# A minibinder against a bacterial thioesterase family protein

Target, a bacterial thioesterase family protein: MPRRQIPSDWLDGNGHVNESRYLQLFSEATGVLERYIGIDADHRCNIGSYFTVETHLFHLRELCVGEWVEVVTQILGTDEKRLHLFHVLTRDGDEKPAAMGEQMLLHVNARSRRSGPVPEHIREGLLMLARLHANLPRPAQAGASIGLR

Starting minibinder: GRRVERLRIRYDEDEGVITVEYETETDDDGRRRRSLRIRVNLEDLDPEREARAMQRALRELKKYLSESALAVVFLFFNQALARFGFRLRRLR

This is the structural model for those sequences.
């Protein structure tokens, strides 16, 4: 995912970047991954879309306006209808994460509104990316119960 | 040290339950963990009833969650309802 600069309109009334903006950044990173594997507007309209069924958010550091940030997304696992993602948000020049987000996504059919499999070509793309991502270290926070630091 | 805030929201499809877990750390009192369970009917042909239950849950969560964390729960609930063509009204 390309780097982004924190815009001034993301400050809340207290001068802090709202935690929902962290989720917005993670959602944008998920969108990039989805488009890469072929889940675009036409797929969402005609076939289905991924629906978040679990979110685990770790807020570690404040974001400031004008900071450059990057989200690195790792596929931790996938099956015919589920996609397990881990996002790490870092600020430019800082080795420590500002936030992390772990998500389980479930593919929901556009017509039936029931969970169901992605088409085979999407499934194949996900498996290929998951294999590539398996070369990366698994984040220590992945799958952990709440509160481990 | 830095404060750590964690929020976990999970929808269990088999039980029809949304769980919200929230943890904060304070310098004086140590860690505080809260957990609320909200039942969502999986055979829900009545999304208005589920939307009302979610609104009640948001009002209760407001007593315990930061405004930031509450916004995350609100977005999660709206995503769940959007599959049935419904949206929650914003609090207040």
């Amino acid at each position: 995912m390309p780097r982004r600069q924190i815009p001034s309109d993301w400050l809340d009334g207290n001068g802090h970047v709202n935690e929902s903006r962290y989720l917005q950044l993670f959602s944008e990173a998920t969108g990039v991954l989805e488009r890469y594997i072929g889940i675009d507007a036409d797929h969402r309209c005609n076939i289905g879309s991924y629906f978040t069924v679990e979110t685990h958010l770790f807020h570690l550091r404040e974001l400031c306006v004008g900071e450059w940030v990057e989200v690195v997304t790792q596929i931790l696992g996938t099956d015919e209808k589920r996609l397990h993602l881990f996002h790490v948000l870092t600020r430019d020049g800082d080795e420590k994460p500002a936030a992390m987000g772990e998500q389980m996504l479930l593919h929901v059919n556009a017509r039936s509104r029931r969970s169901g499999p992605v088409p085979e070509h999407i499934r194949e793309g996900l498996l290929m990316l998951a294999r590539l991502h398996a070369n990366l270290p698994r984040p220590a926070q992945a799958g952990a119960s709440i509160g481990l630091r | 040290g830095r404060r750590v805030e964690r929020l976990r929201i999970r929808y269990d499809e088999d039980e029809g339950v949304i769980t919200v877990e929230y943890e904060t750390e304070t310098d004086d009192d140590g860690r505080r963990r809260r957990s609320l369970r909200i039942r969502v009917n999986l055979e829900d042909l009545d999304p208005e009833r589920e939307a009302r239950a979610m609104q009640r849950a948001l009002r209760e969560l407001k007593k315990y969650l930061s405004e930031s964390a509450l916004a995350v729960v609100f977005l999660f609930f709206n995503q769940a309802l959007a599959r049935f063509g419904f949206r929650l009204r914003r609090l207040r």

All structures and effects described here were predicted by computation, and none has been tested experimentally.

## The binder's sheet and second helix

Trial 1 combined E13N and R33K. Binder loop residue Glu13 grazed target Leu106 and Ser115, while Arg33, in the third strand, had no steady partner. Verdict: a predicted loss. No reliable pose emerged, leaving the cause unclear. The parent sequence, meaning the best design so far, stayed unchanged.

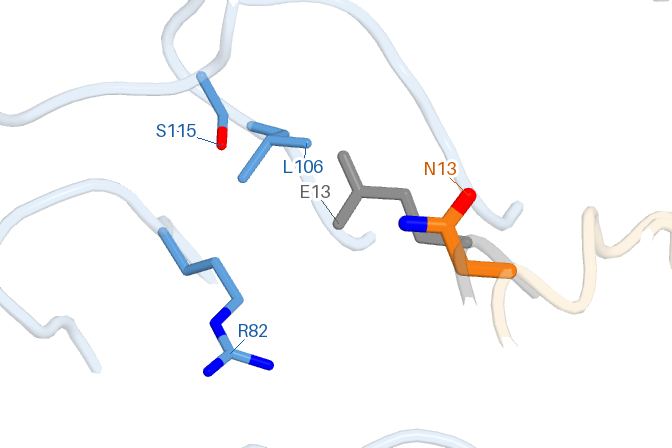
E13N near target Arg82, Leu106 and Ser115, with the old side chain gray, the new one orange and target residues blue. Only one of the repeated predictions is pictured each time, with dashes for its possible hydrogen bonds; the text follows the consensus of the predictions, so the two can differ.

Trial 2 paired E21Q with F76M. Binder Glu21, in the second strand, made no lasting contact; Phe76, in the second helix, rested on target Thr52 and Val53. There was reason to expect weaker binding, and both mutations were dropped. The complex could not be placed confidently. Losing the aromatic ring may have mattered, but neither change was tried alone.

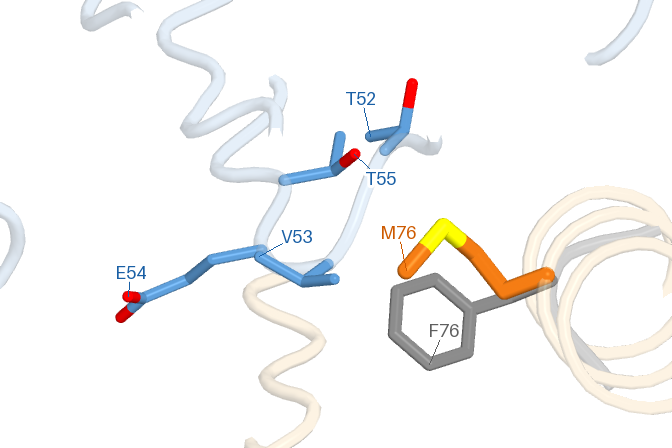
F76M beside target residues Thr52 through Thr55.

Trial 3 made A71H in the same helix, where alanine only brushed target Asn18 and Ser20. Predicted affinity moved upward, and His71 entered the parent sequence. It packed against target Ser20, while binder Phe76 gained contact with target Thr55. The larger polar ring probably reached a loop too distant for alanine.

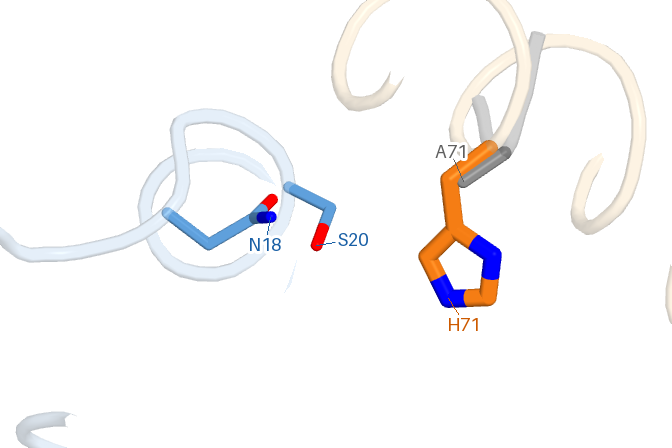
A71H with target Asn18 and Ser20.

Trial 4 introduced V72D next door, replacing a valine that lay against target Ser20, Leu23 and Leu57. The verdict was a predicted gain, and Asp72 was carried forward. It retained contact with both leucines and hydrogen-bonded to target His59 and the Leu23 backbone, although binder His71 left target Ser20. This apparently greasy site seemed to hold polar partners that valine could not satisfy.

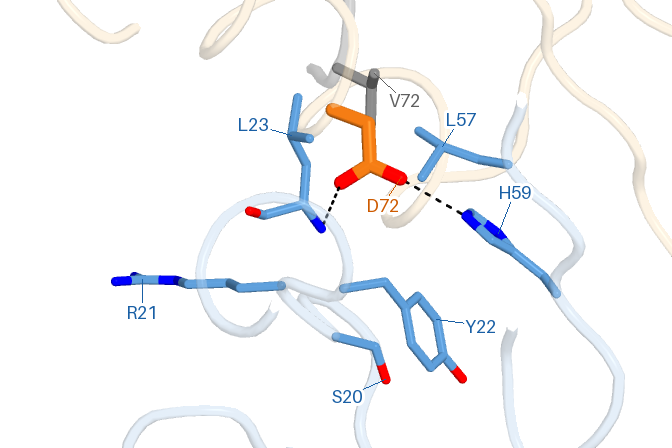
V72D among target Ser20, Leu23, Leu57 and His59.

Trial 5 exchanged that aspartate, with its hydrogen bonds to target Leu23 and His59, through D72L. Binding was expected to be far weaker, so Asp72 stayed. No dependable pose was found. Leucine could form neither side-chain bond, and its bulk may have crowded the site.

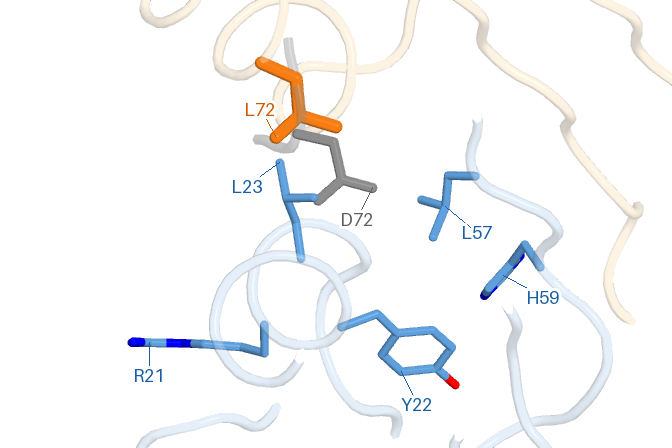
D72L near target Tyr22, Leu23, Leu57 and His59.

## The first strand and the helix near target Phe51

Trial 6 combined R6E and R8H in the binder's first strand, which paired with a target strand. Arg6 lay on target Phe58 and Ile146; Arg8 formed a salt bridge with Glu54, hydrogen-bonded to His56 and packed on His56 and Ile146. Under these mutations, modelled affinity rose, and both joined the parent sequence. Glu6 kept the old contacts and added packing and a hydrogen bond with target His56. His8 hydrogen-bonded to target Glu54 and nestled against Glu54, His56 and Ile146. Shorter polar side chains perhaps fitted this surface better, though their contributions could not be separated.

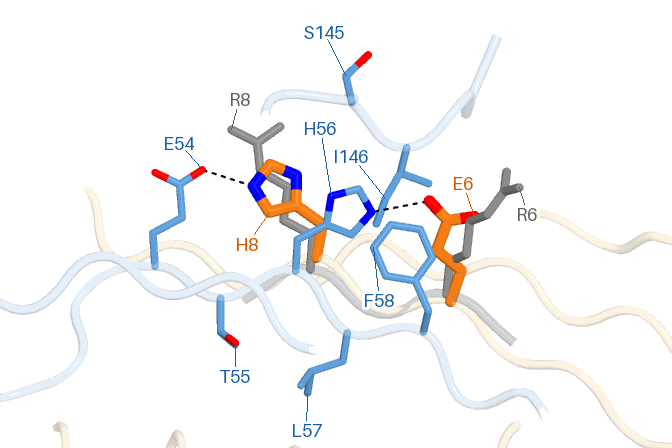
R6E and R8H facing target Glu54, His56, Phe58 and Ile146.

Trial 7 joined R3Y, in the first strand, to R83N, in the second helix. Arg3 skimmed target His59 and Leu60, and Arg83 leaned on target Phe51. The pair was judged a predicted loss and set aside. Tyr3 packed against target Phe58, Leu60 and Met100, while Asn83 kept Phe51 and hydrogen-bonded to target Arg113. These added contacts did not explain the decline.

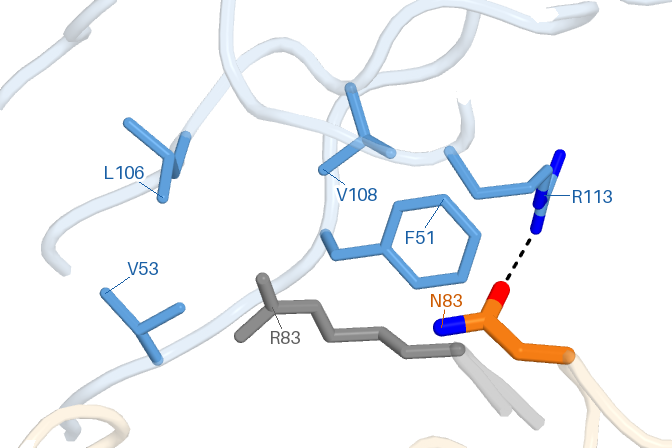
R83N near target Phe51, Val53 and Arg113.

Trial 8 paired R83N with Q79E. Binder Arg83 touched target Phe51, while Gln79, a helical turn away, packed on target Thr52 and hydrogen-bonded to its backbone. Weaker binding was expected, and neither mutation was kept. Glu79 preserved those contacts, adding another bond to Thr52 and packing on Phe51, which Asn83 also touched. Suspicion fell on the mutation shared with the previous trial.

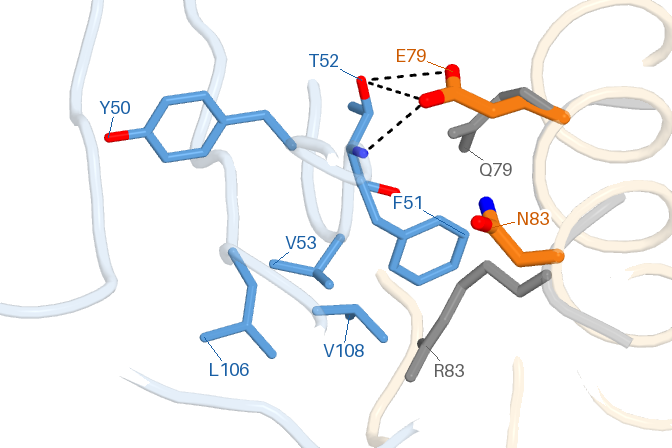
Q79E and R83N beside target Phe51, Thr52 and Val53.

Trial 9 tested R83N alone, replacing the arginine that rested on target Phe51. Computed affinity moved downward, so Arg83 remained. Asn83 hydrogen-bonded to target Arg113 but lost the Phe51 contact. Because asparagine also fared worse in the variants that retained this contact, arginine's length or charge probably offered something that merely touching the ring did not.

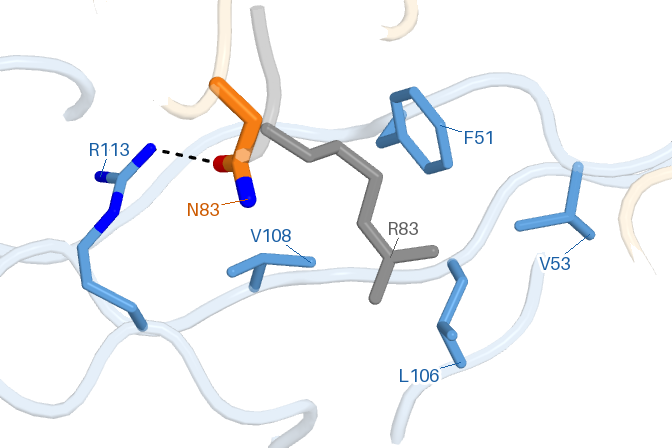
R83N with target Phe51, Leu106 and Arg113.

Trial 10 made H8Q, where histidine had hydrogen-bonded to target Glu54 and packed on Glu54, His56 and Ile146. Verdict: a large predicted loss, and His8 stayed. Gln8 bonded to target Glu54 and Ser145 but packed only on His56, and several binder helix contacts disappeared. Hydrogen bonding alone seemed insufficient; both arginine and histidine had also reached Ile146.

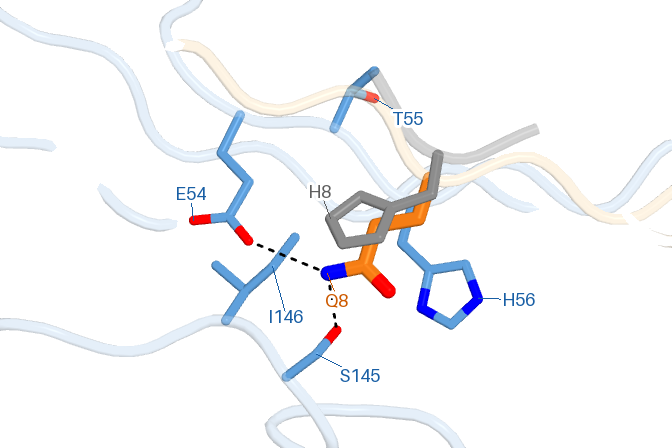
H8Q among target Glu54, His56, Ser145 and Ile146.

## The helix against target Glu19 to Ser27

Trial 11 introduced L75F at a binder helix position lying on target Leu23 and Gln24. Binding was expected to be neither stronger nor weaker, and the parent sequence kept leucine. Phe75 additionally reached target Ser27, while binder Gln79 lost its bond to the target Thr52 backbone. The site apparently had room for a ring without rewarding it.

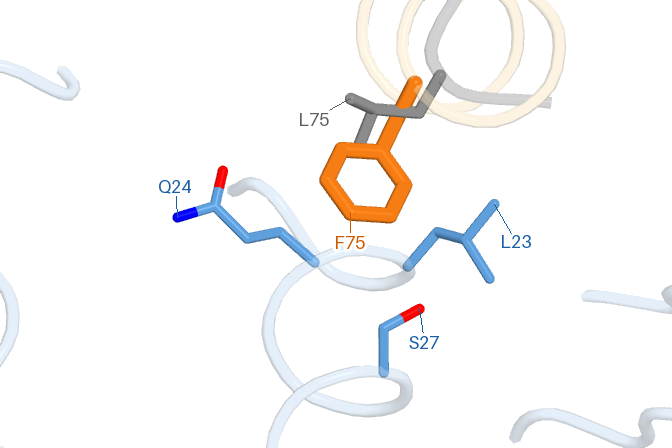
L75F beside target Leu23, Gln24 and Ser27.

Trial 12 applied H71I to the histidine, which by then rested on target Glu19 and Arg21. Predicted affinity fell sharply, and the mutation was discarded. Ile71 only grazed target Asn18 and Ser20, as alanine had, and binder Ser68 lost its bond to the Ser20 backbone. This polar loop seemed to suit histidine better than either aliphatic residue.

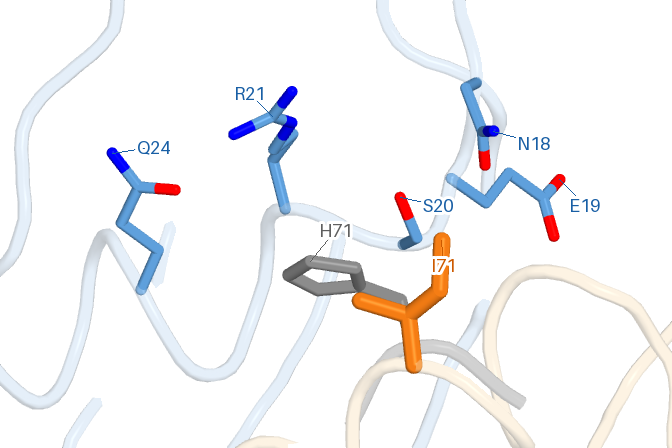
H71I near target residues Asn18 through Arg21.

## The strand pairing and its surroundings

Trial 13 combined L7I and R83S. Binder Leu7 packed on target Leu57 and paired with its backbone; Arg83 lay on target Phe51. The verdict was a large predicted loss, and both were rejected. Ile7 preserved leucine's contacts and added target His59, whereas Ser83 scarcely reached target Phe51 and Arg113. Shortening position 83 was a plausible cause, but isoleucine could not be cleared.

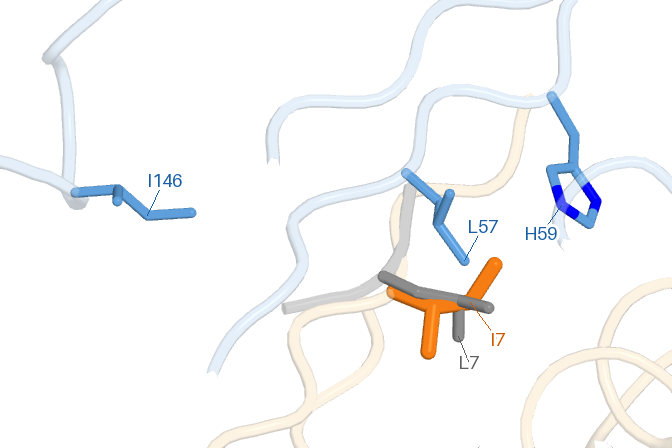
L7I with target Leu57, His59 and Ile146.

Trial 14 made L7M alone, again replacing the leucine that paired with and packed on target Leu57. There was reason to expect much weaker binding, so Leu7 was retained. Met7 kept the backbone pairing but lost the packing, and binder His71 shifted from target Glu19 and Arg21 to Ser20. Flexible methionine may have supported the junction of strand and helix less well.

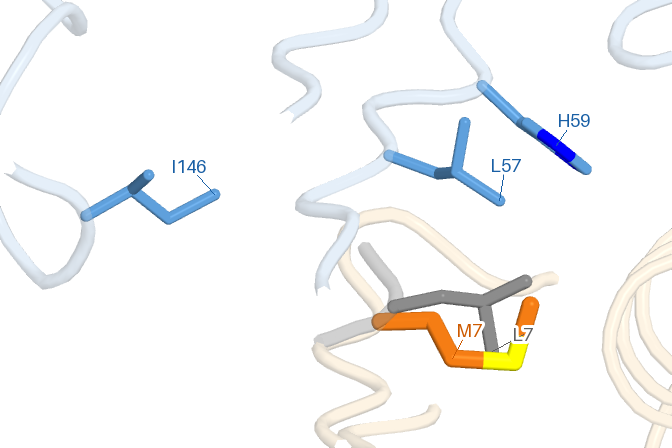
L7M near target Leu57, His59 and Ile146.

Trial 15 paired S35E with R83E. Binder Ser35, in the third strand, had no steady target partner, while Arg83 touched target Phe51. Modelled affinity dropped steeply, and neither mutation was adopted. The prediction gave no trustworthy pose. Charge reversal near target Arg113 might have been unfavorable, although the effect of Glu35 remained unknown.

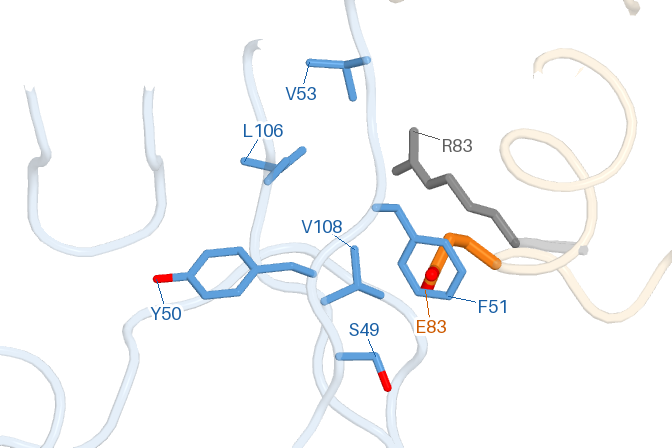
R83E overlaid on the parent sequence's pose, near target Tyr50, Phe51 and Val53.

Trial 16 introduced R34L in the third strand, where arginine just brushed target Leu148. Verdict: a predicted loss, leaving Arg34 in place. Leu34 made no steady target contact, and binder Ser68 lost its packing on target Tyr22. The contacts offered little explanation, so the effect may have been indirect.

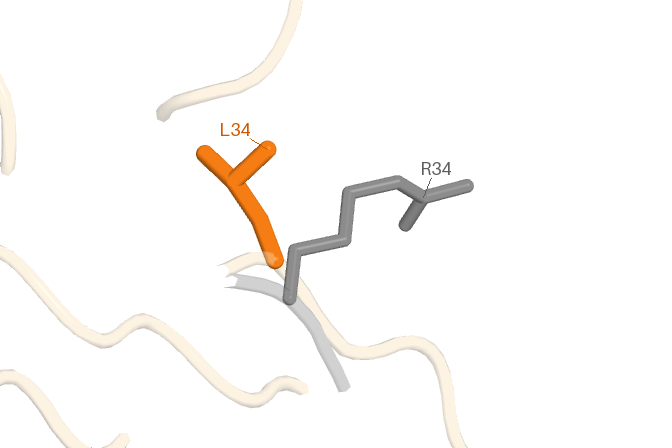
R34L, with no target residue close enough to be drawn.

## The helix beside target His59

Trial 17 made A69Y, replacing an alanine in slight contact with target His59. Binding was expected to weaken, and Ala69 stayed. Tyr69 packed on His59 and hydrogen-bonded to its backbone, but binder His71 lost contact with target Glu19. Accommodating the ring may have nudged the helix away from a better position.

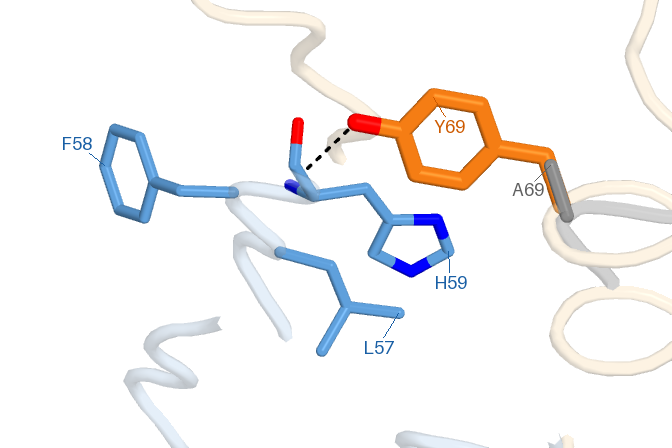
A69Y beside target Leu57, Phe58 and His59.

Trial 18 applied D72A to the aspartate that packed on target Leu23 and Leu57 and bonded to His59 and the Leu23 backbone. Computed affinity declined, and Asp72 was kept. Ala72 hardly reached the leucines and formed neither bond, while binder Ser68 moved from target Ser20 and Tyr22 to Glu19. Valine, leucine and alanine all trailed aspartate, suggesting that its hydrogen bonds mattered.

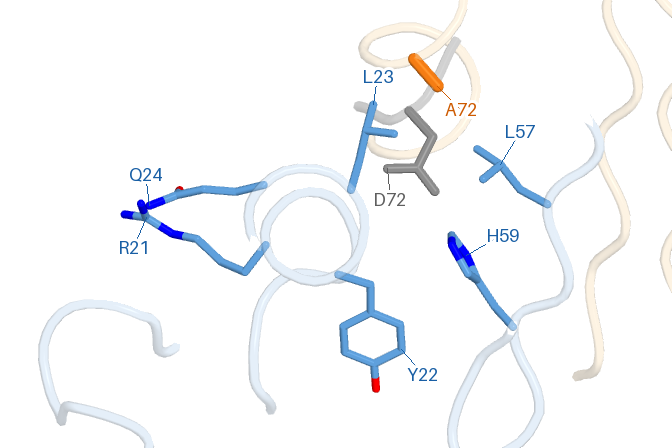
D72A among target Tyr22, Leu23, Leu57 and His59.

## What the predictions favor

The best design came from trial 6 and carried R6E, R8H, A71H and V72D. It had a confidently modelled interface and was predicted to bind far better than the start.

Final sequence: GRRVEELHIRYDEDEGVITVEYETETDDDGRRRRSLRIRVNLEDLDPEREARAMQRALRELKKYLSESALHDVFLFFNQALARFGFRLRRLR

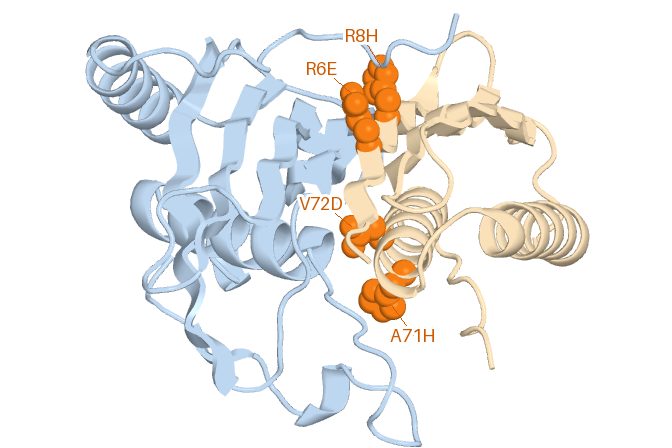
The whole final complex, with the target pale blue, the binder pale orange and side chains that differ from the start shown as orange spheres.

The predictions favored a binder strand pairing through the backbones of residues 5, 7, 9 and 11 with target His59, Leu57, Thr55 and Val53. Along it, they preferred leucine at 7 against target Leu57, and Glu6 with His8 for combined hydrogen bonding and packing across target Glu54, His56, Phe58 and Ile146.

On the binder helix, they favored histidine at 71 against the target's polar loop, aspartate at 72 bonding to target His59 and the Leu23 backbone, and arginine at 83 over target Phe51. Position 75 accepted leucine or phenylalanine. Phe76 and Gln79 held the surface around target Thr52, though neither was varied alone.

The predictions argued against aliphatic residues at binder positions 71 and 72, methionine at 7, glutamine at 8, leucine at 34, tyrosine at 69 and asparagine at 83. Extra contacts alone were a poor guide, since several variants gained them and still lost predicted affinity.